# Building a Helical Minibinder Against a DUF3606 Domain

The target is a DUF3606 domain-containing protein from Comamonadaceae; the sequence used may be one domain of it.

Target sequence: MAFVFESIPAQRNVIELENPREVSWWIKRFGCSEEQLRNAVAEVGTCAAKVEQLLDGSDIIVTV

The site combines two kinds of surface. Its helices contributed F30, Q36, L54, L55 and D56, and its loops contributed G31, C32, S33, G57, D59, I60, I61, V62 and V64. The isoleucines and valines formed a greasy strip, while D56 and D59 supplied negative charge.

The binder is an 81-residue minibinder made of helices, with helices 1 and 2 facing the target.

Starting binder: SYMDKLMRYERFYRQFAILARKASSEEQRRKIIVQSKKVINASERLIRRIKNDSLSPANLRIIRRLRMLIMMNRMLIRRLQ

A model of the two together, with the target as the first chain:
């Protein structure tokens, strides 16, 4: 048995939430929690670039 | 880059500080608080991202600035509450 806490995603531009090893890899890469990752995917889809942009604060606005 | 993100978050803080001095209603203060919390969350995530990547001297300096930025945003939120 190989002890793998994470594995490199088969598609580095698509987040597959059904694969726990790939989810672990994305959590480490993004520096987020699993809850944060799942919420981001629910909001903007499985595109890793869009998820990263949301986590980076693309929704931050300056309003008066 | 990490520096680009840091500088963007620092710009947000400076803008929030200006808006906070002009805020005259509870709704205006609440909106600033919401956005300032987003900068805190993004900054905390960036620190974790950098630590998972590498802790070069340049990256450590970025982490220190992110920590200062988080503190500044927390202080701003306290004043608006």
């Amino acid at each position: 048995m190989a002890f793998v806490f994470e594995s490199i995603p088969a598609q580095r531009n698509v987040i597959e939430l059904e694969n726990p090893r790939e989810v672990s890899w994305w959590i480490k890469r993004f520096g987020c929690s699993e809850e944060q990752l799942r919420n981001a995917v629910a909001e903007v889809g499985t595109c890793a670039a869009k998820v990263e942009q949301l986590l980076d604060g693309s929704d931050i606005i300056v309003t008066v | 880059s990490y520096m680009d993100k840091l500088m963007r978050y620092e710009r947000f803080y400076r803008q929030f500080a200006i808006l906070a001095r002009k805020a005259s209603s509870e709704e205006q203060r609440r909106k600033i608080i919401v956005q300032s919390k987003k900068v805190i969350n993004a900054s905390e995530r960036l620190i974790r991202r950098i630590k998972n990547d590498s802790l070069s001297p340049a990256n450590l300096r970025i982490i220190r600035r992110l920590r200062m930025l988080i503190m500044m945003n927390r202080m701003l939120i306290r004043r608006l509450q």

In the starting model, F12, Q15 and F16 of helix 1 lay against the target's V62, and F12 also reached I60. On helix 2, K38 paired with the target's D59, R45 paired with D56, and Q35 hydrogen-bonded to the backbone of I61. This binder was the first template. All structures and binding outcomes below were computed by a model, and none was measured.

## 1. Q15Y, K38R and V39A

The Q15Y, K38R, V39A variant was predicted to show much weaker binding than the template, which therefore stayed unchanged. Q15 on helix 1 had packed against the target's V62. On helix 2, K38 had made a salt bridge to D59 and a hydrogen bond to its backbone, and V39 had touched I60. The model could not place the new complex with confidence, so there were no new contacts to compare. K38R kept the positive charge and V39A shortened a nonpolar side chain, but the loss belonged to the three mutations together.

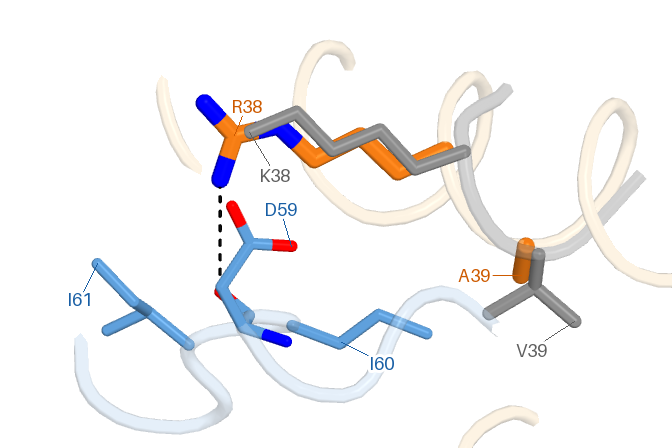
Close-up of K38R and V39A beside the target's D59, I60 and I61, with old side chains in gray, new ones in orange and target residues in blue. These views use one predicted model apiece and draw its polar contacts as dashes; some don't hold up in repeat predictions, and the text doesn't count them.

## 2. R8N, R48A and R49K

In summary, for R8N, R48A and R49K together, the predicted direction of binding was steeply downward, and the template was kept. R8 on helix 1 had hydrogen-bonded to the backbone of the target's D56 and G57; N8 made no lasting contact. On helix 2, R48 had held the backbone of G31, and A48 held nothing. K49 did gain a salt bridge to the target's E52, where R49 had sat near the like-charged R29. N52 of the binder also lost its hydrogen bond to the backbone of K28. The shorter side chains at 8 and 48 probably gave up reach, though no single mutation could be blamed.

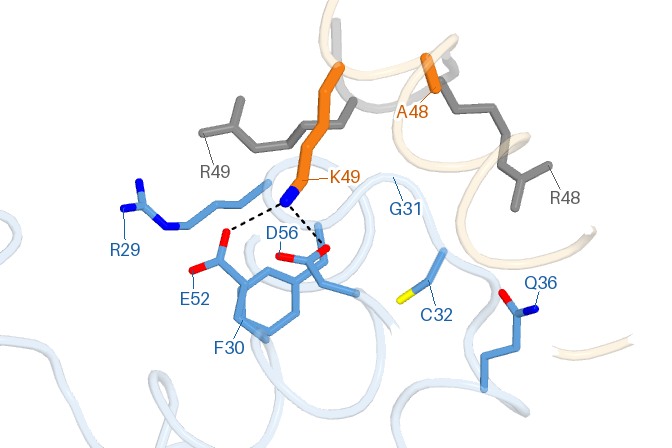
Close-up of R48A and R49K with the target's R29, F30, G31, C32, Q36, E52 and D56.

## 3. Q35E, A42M and R45Y

A note on Q35E, A42M and R45Y: predicted binding went down by a wide margin, so the template stood. All three positions lie on helix 2. Q35 had hydrogen-bonded to the backbone of the target's I61, A42 had lightly touched L55 and D56, and R45 had paired with D56 while also reaching the backbone of F30 and L55. The new complex had no reliable placement. Q35E introduced a negative charge and R45Y removed a positive one near an acidic patch, which may have hurt, but the design did not separate these effects from that of the larger M42.

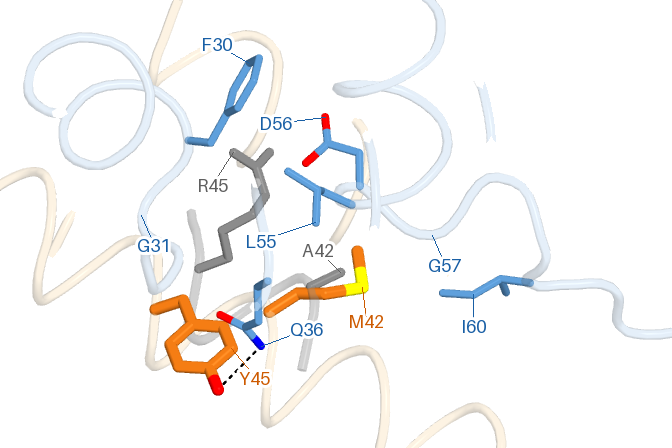
Close-up of A42M and R45Y with the target's F30, G31, Q36, L55, D56, G57 and I60.

## 4. Q15I, K31R and A42V

Q15I, K31R and A42V were predicted to render the binder more potent, and this design became the new template. I15 on helix 1 still packed against the target's V62. On helix 2, R31 reached V64, where K31 had made no lasting contact, and V42 packed against D56 and I60, which A42 had not managed. The binder's F16 also gained I60 and I61, while V39 let go of I60. Added nonpolar surface at 15 and 42 plausibly suited the greasy strip, although the three mutations were never separated.

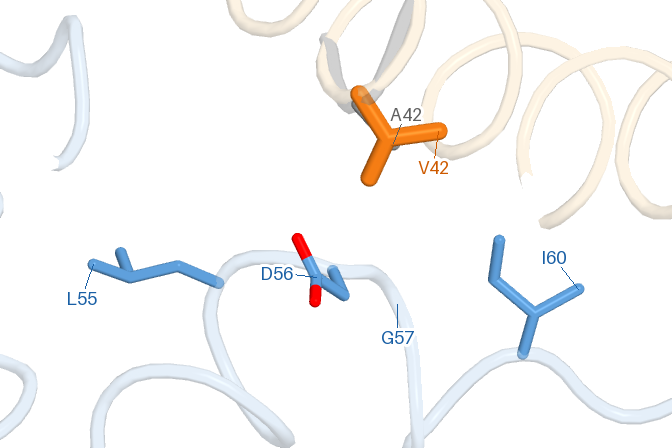
Close-up of A42V with the target's L55, D56, G57 and I60.

## 5. Y9F, R45V and L66A

With Y9F, R45V and L66A in place, the complex was expected to be more stable, and the template was updated again. On helix 1, F9 lost the hydrogen bond Y9 had made to the backbone of the target's D56. On helix 2, V45 gave up R45's salt bridge to D56 and packed against Q36 instead. L66 on helix 3 had touched nothing, and neither did A66. Elsewhere, K5 lost its salt bridge to D56, while R49 gained a hydrogen bond to the backbone of F30. Several polar contacts had vanished, so the contacts did not readily explain the improvement.

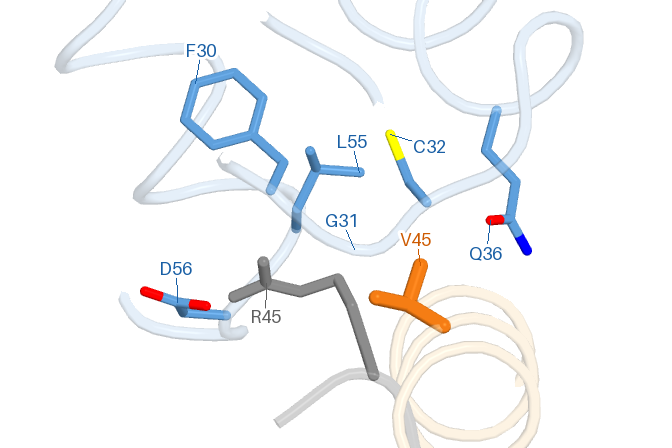
Close-up of R45V with the target's F30, G31, C32, Q36, L55 and D56.

## 6. N41L

Put simply, N41L was predicted to make the binder stick about as tightly as before, and the template was not replaced. N41 on helix 2 had only grazed the target's L54; L41 packed against Q36, L54 and L55. Meanwhile, K38 lost its hydrogen bond to the backbone of D59. The new nonpolar contacts may have been offset by that polar loss.

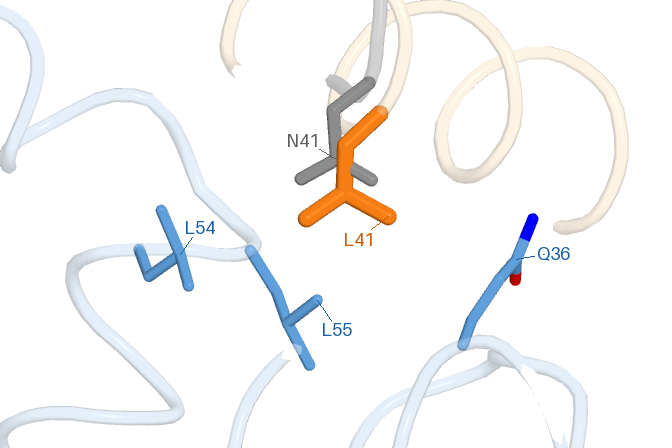
Close-up of N41L with the target's Q36, L54 and L55.

## 7. A58E

The A58E variant was predicted to bind on par with the template, which was retained. Position 58 lies on helix 3, and neither the small alanine nor the charged glutamate made a lasting contact with the target. With no contact to gain or lose, a flat result was unsurprising.

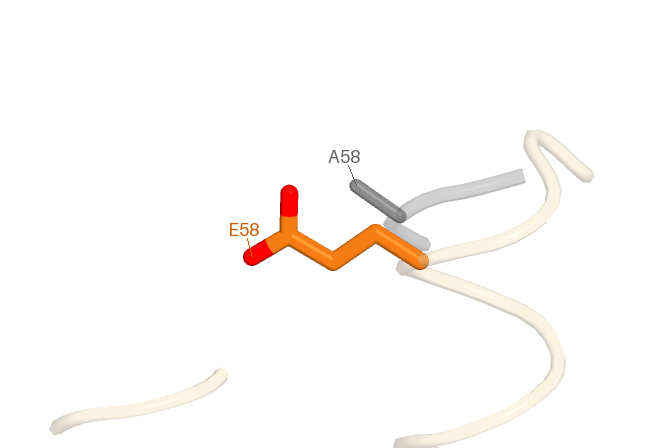
Close-up of A58E, where no target residue is close enough to be drawn.

## 8. F12I, I15N and R49N

In summary, for F12I, I15N and R49N together, the predicted direction was sharply downward, and the template remained. On helix 1, F12 had packed against the target's I60 and V62, and I15 against V62. On helix 2, R49 had paired with D56, hydrogen-bonded to the backbone of F30 and packed on G31. No trustworthy complex emerged. The set removed an aromatic ring, put a polar group against valine and deleted a positive charge; any of these could have contributed.

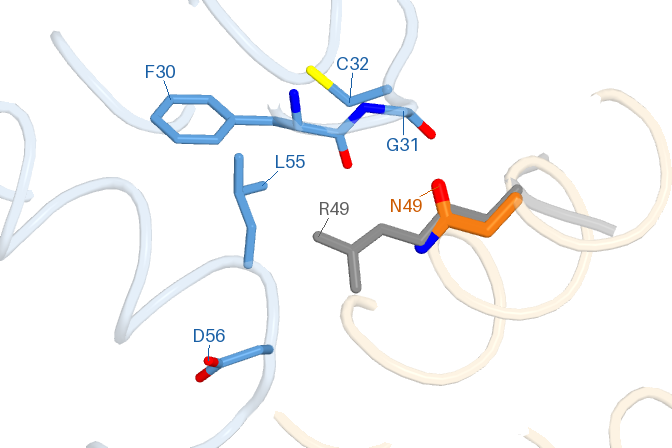
Close-up of R49N with the target's F30, G31, C32, L55 and D56.

## 9. R49I

A note on R49I: predicted binding went down, and by a lot, so the template was kept. This mutation stood alone. I49 on helix 2 still packed against the target's G31 but lost both the salt bridge to D56 and the hydrogen bond to the backbone of F30. V45 also lost its contact with Q36, while V42 gained D56. The likely reason is that a nonpolar side chain could not replace arginine's charge near the acidic D56.

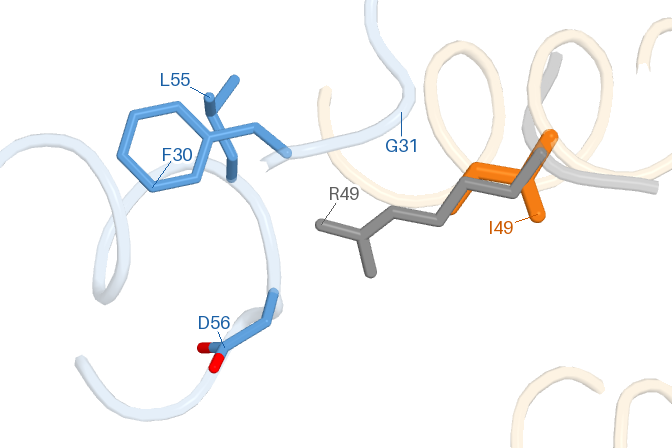
Close-up of R49I with the target's F30, G31, L55 and D56.

## 10. F12N, Q35F and E44H

F12N, Q35F and E44H were predicted to render the binder far less potent, leaving the template in place. N12 on helix 1 only brushed the target's I60 and V62, where F12 had packed firmly. On helix 2, F35 lost Q35's hydrogen bond to the backbone of I61, while H44 grazed Q36 much as E44 had. F16 lost I60 and I61, and R31 lost V64. New salt bridges from K5 to D56 and from K38 to the target's E43 did not compensate. Losing nonpolar surface at 12 probably mattered, but its share could not be isolated.

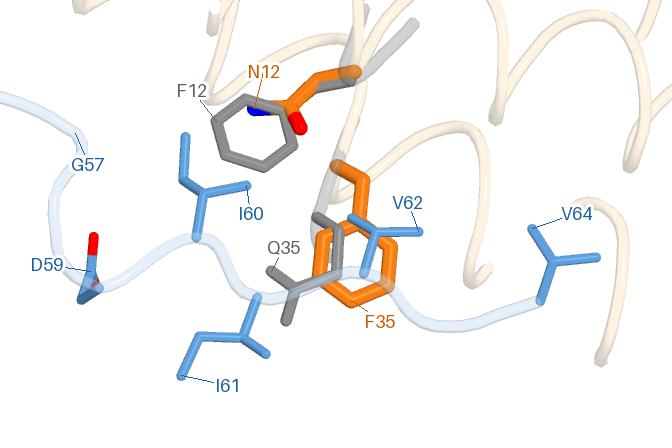
Close-up of F12N and Q35F with the target's G57, D59, I60, I61, V62 and V64.

## 11. R48T

With R48T in place, the complex was expected to be more stable, and this design became the template. On helix 2, R48 had packed against the target's C32 and S33. T48 kept C32, gave up S33 and gained a hydrogen bond to Q36. A compact, uncharged side chain that could still hydrogen-bond seemed to suit this spot.

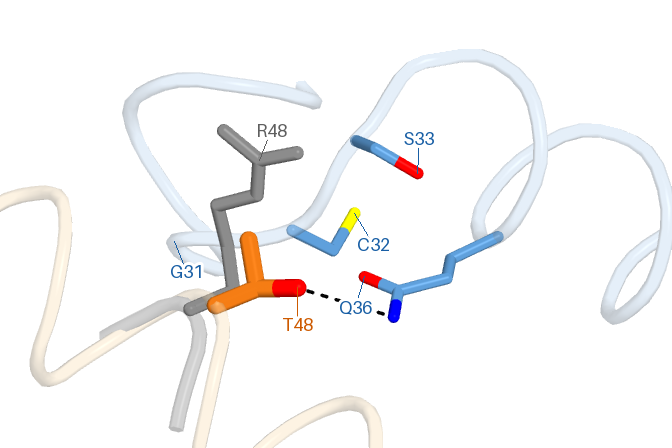
Close-up of R48T with the target's G31, C32, S33 and Q36.

## 12. R8H, I15R and L19S

Put simply, R8H, I15R and L19S together were predicted to leave the binder sticking about as well as before, so the template did not change. All three lie on helix 1. H8 lost the hydrogen bonds R8 had made to the backbone of the target's D56 and G57, R15 merely skimmed V62, and S19 kept only a light touch on V64. In exchange, F16 and I32 of the binder both packed against V64. These gains may have balanced the losses.

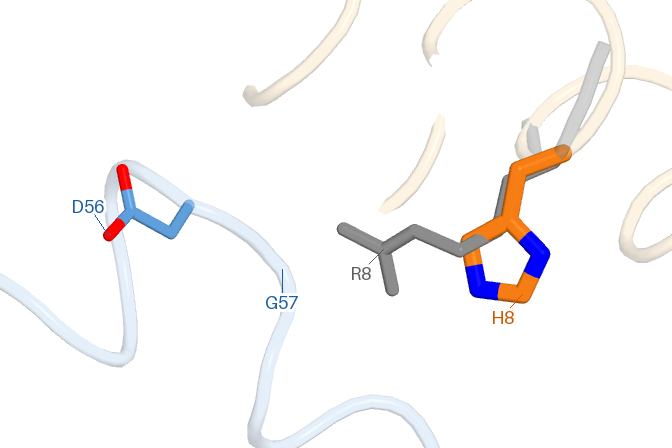
Close-up of R8H with the target's D56 and G57.

## 13. F16Y, E44S and V45Q

The F16Y, E44S, V45Q variant was predicted to bind much more weakly than the template, which was kept. F16 on helix 1 had packed against the target's I60, I61 and V62. On helix 2, the backbone of E44 had hydrogen-bonded to Q36, and V45 had packed against Q36 and L55. The model gave no dependable placement for the new complex. F16Y and V45Q both added polarity to nonpolar contacts, a plausible but unseparated cause.

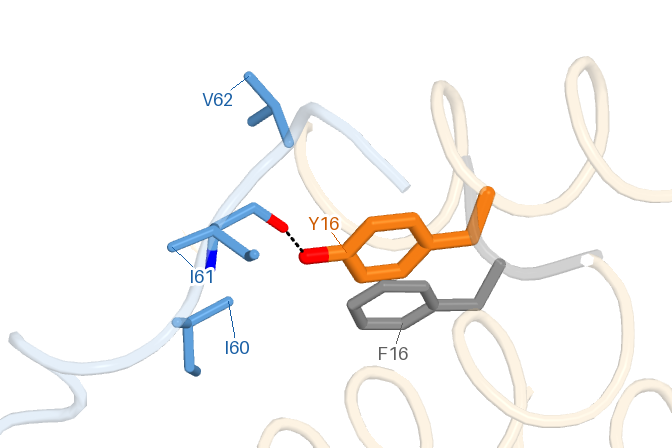
Close-up of F16Y with the target's I60, I61 and V62.

## 14. R49K

In summary, for R49K, the predicted direction of binding was flat, and the template stayed. K49 on helix 2 kept its packing against the target's G31 but no longer showed R49's salt bridge to D56 or its hydrogen bond to the backbone of F30. I49 had lost the same two contacts at a heavy predicted cost, so contacts alone did not explain the difference. Lysine's retained positive charge may.

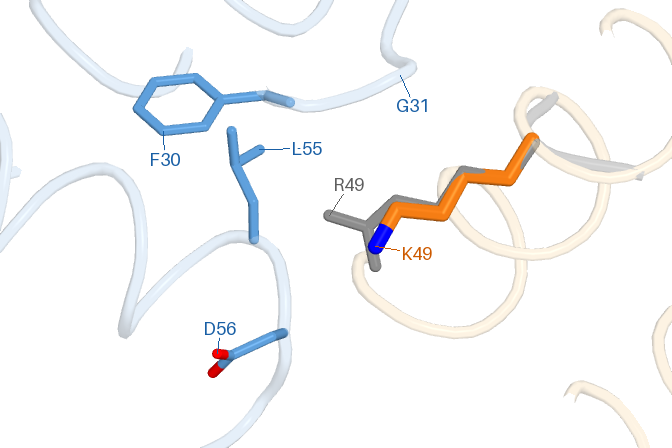
Close-up of R49K with the target's F30, G31, L55 and D56.

## 15. F12I, V42M and R49K

A note on F12I, V42M and R49K: predicted binding went down heavily, and the template held. F12 had packed against the target's I60 and V62, V42 had lightly touched residues from L54 to I60, and R49 had made its contacts with F30, G31 and D56. The new complex could not be placed reliably. Since R49K alone had been neutral in this same template, the loss more likely came from F12I, V42M or the combination.

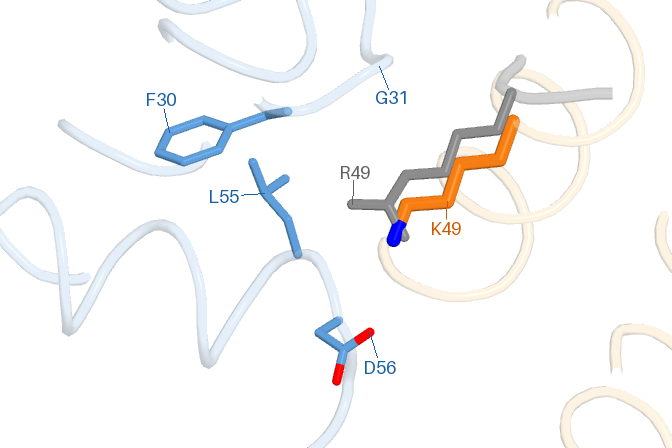
Close-up of R49K, made alongside F12I and V42M, with the target's F30, G31, L55 and D56.

## 16. F12W, V42L and E44I

F12W, V42L and E44I were predicted to render the binder far less potent, and the template was again retained. W12 kept an aromatic ring on helix 1 but was bulkier than F12; L42 was larger than V42 on helix 2; and I44 replaced a charged side chain at a position whose backbone had bonded to the target's Q36. Again no confident complex was produced. Extra bulk at 12 and 42 may have been hard to fit, but the mutations were not tested apart.

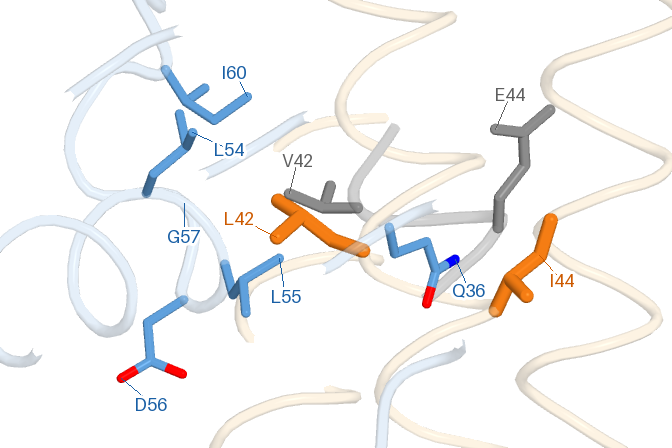
Close-up of V42L and E44I with the target's Q36, L54, L55, D56, G57 and I60.

## The best design, and what this target wants

The best design overall was the one completed by R48T. It carried Y9F, Q15I, K31R, A42V, R45V, R48T and L66A, and was predicted to bind far better than the starting binder.

Final binder: SYMDKLMRFERFYRIFAILARKASSEEQRRRIIVQSKKVINVSEVLITRIKNDSLSPANLRIIRRARMLIMMNRMLIRRLQ

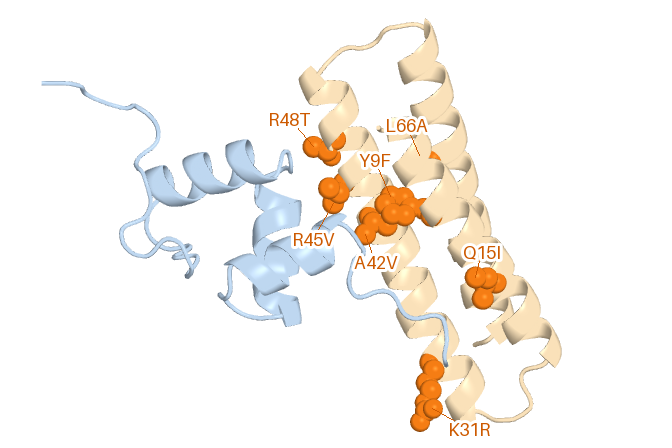
The whole final complex, with the target in pale blue, the binder in pale orange and the side chains that differ from the start as orange spheres.

The predictions favor a nonpolar face on helix 1 against the target's I60, I61 and V62. Phenylalanine at 12 and 16 filled that role, and every design that replaced either one fell sharply, though always with other mutations present. Isoleucine suited 15, but arginine there was tolerated in a neutral set, so that preference is softer.

On helix 2, the clearest lesson is at 49: keep a positive charge near D56. Lysine alone was neutral, and isoleucine alone was costly. At 48, threonine alone improved on arginine, favoring a small polar side chain beside C32 and Q36. Valine served well at 42 and 45; larger side chains at 42, and tyrosine or glutamine at 45, appeared only in losing combinations. Q35 and K38 are sensible to keep for their contacts with I61 and D59, although neither was tested alone.

Positions 41 and 58 seemed tolerant, each accepting its one tested mutation without a predicted change. What the predictions advise against is removing the charge at 49. With less certainty, they also caution against polar groups or altered ring size at 12, and added bulk at 42.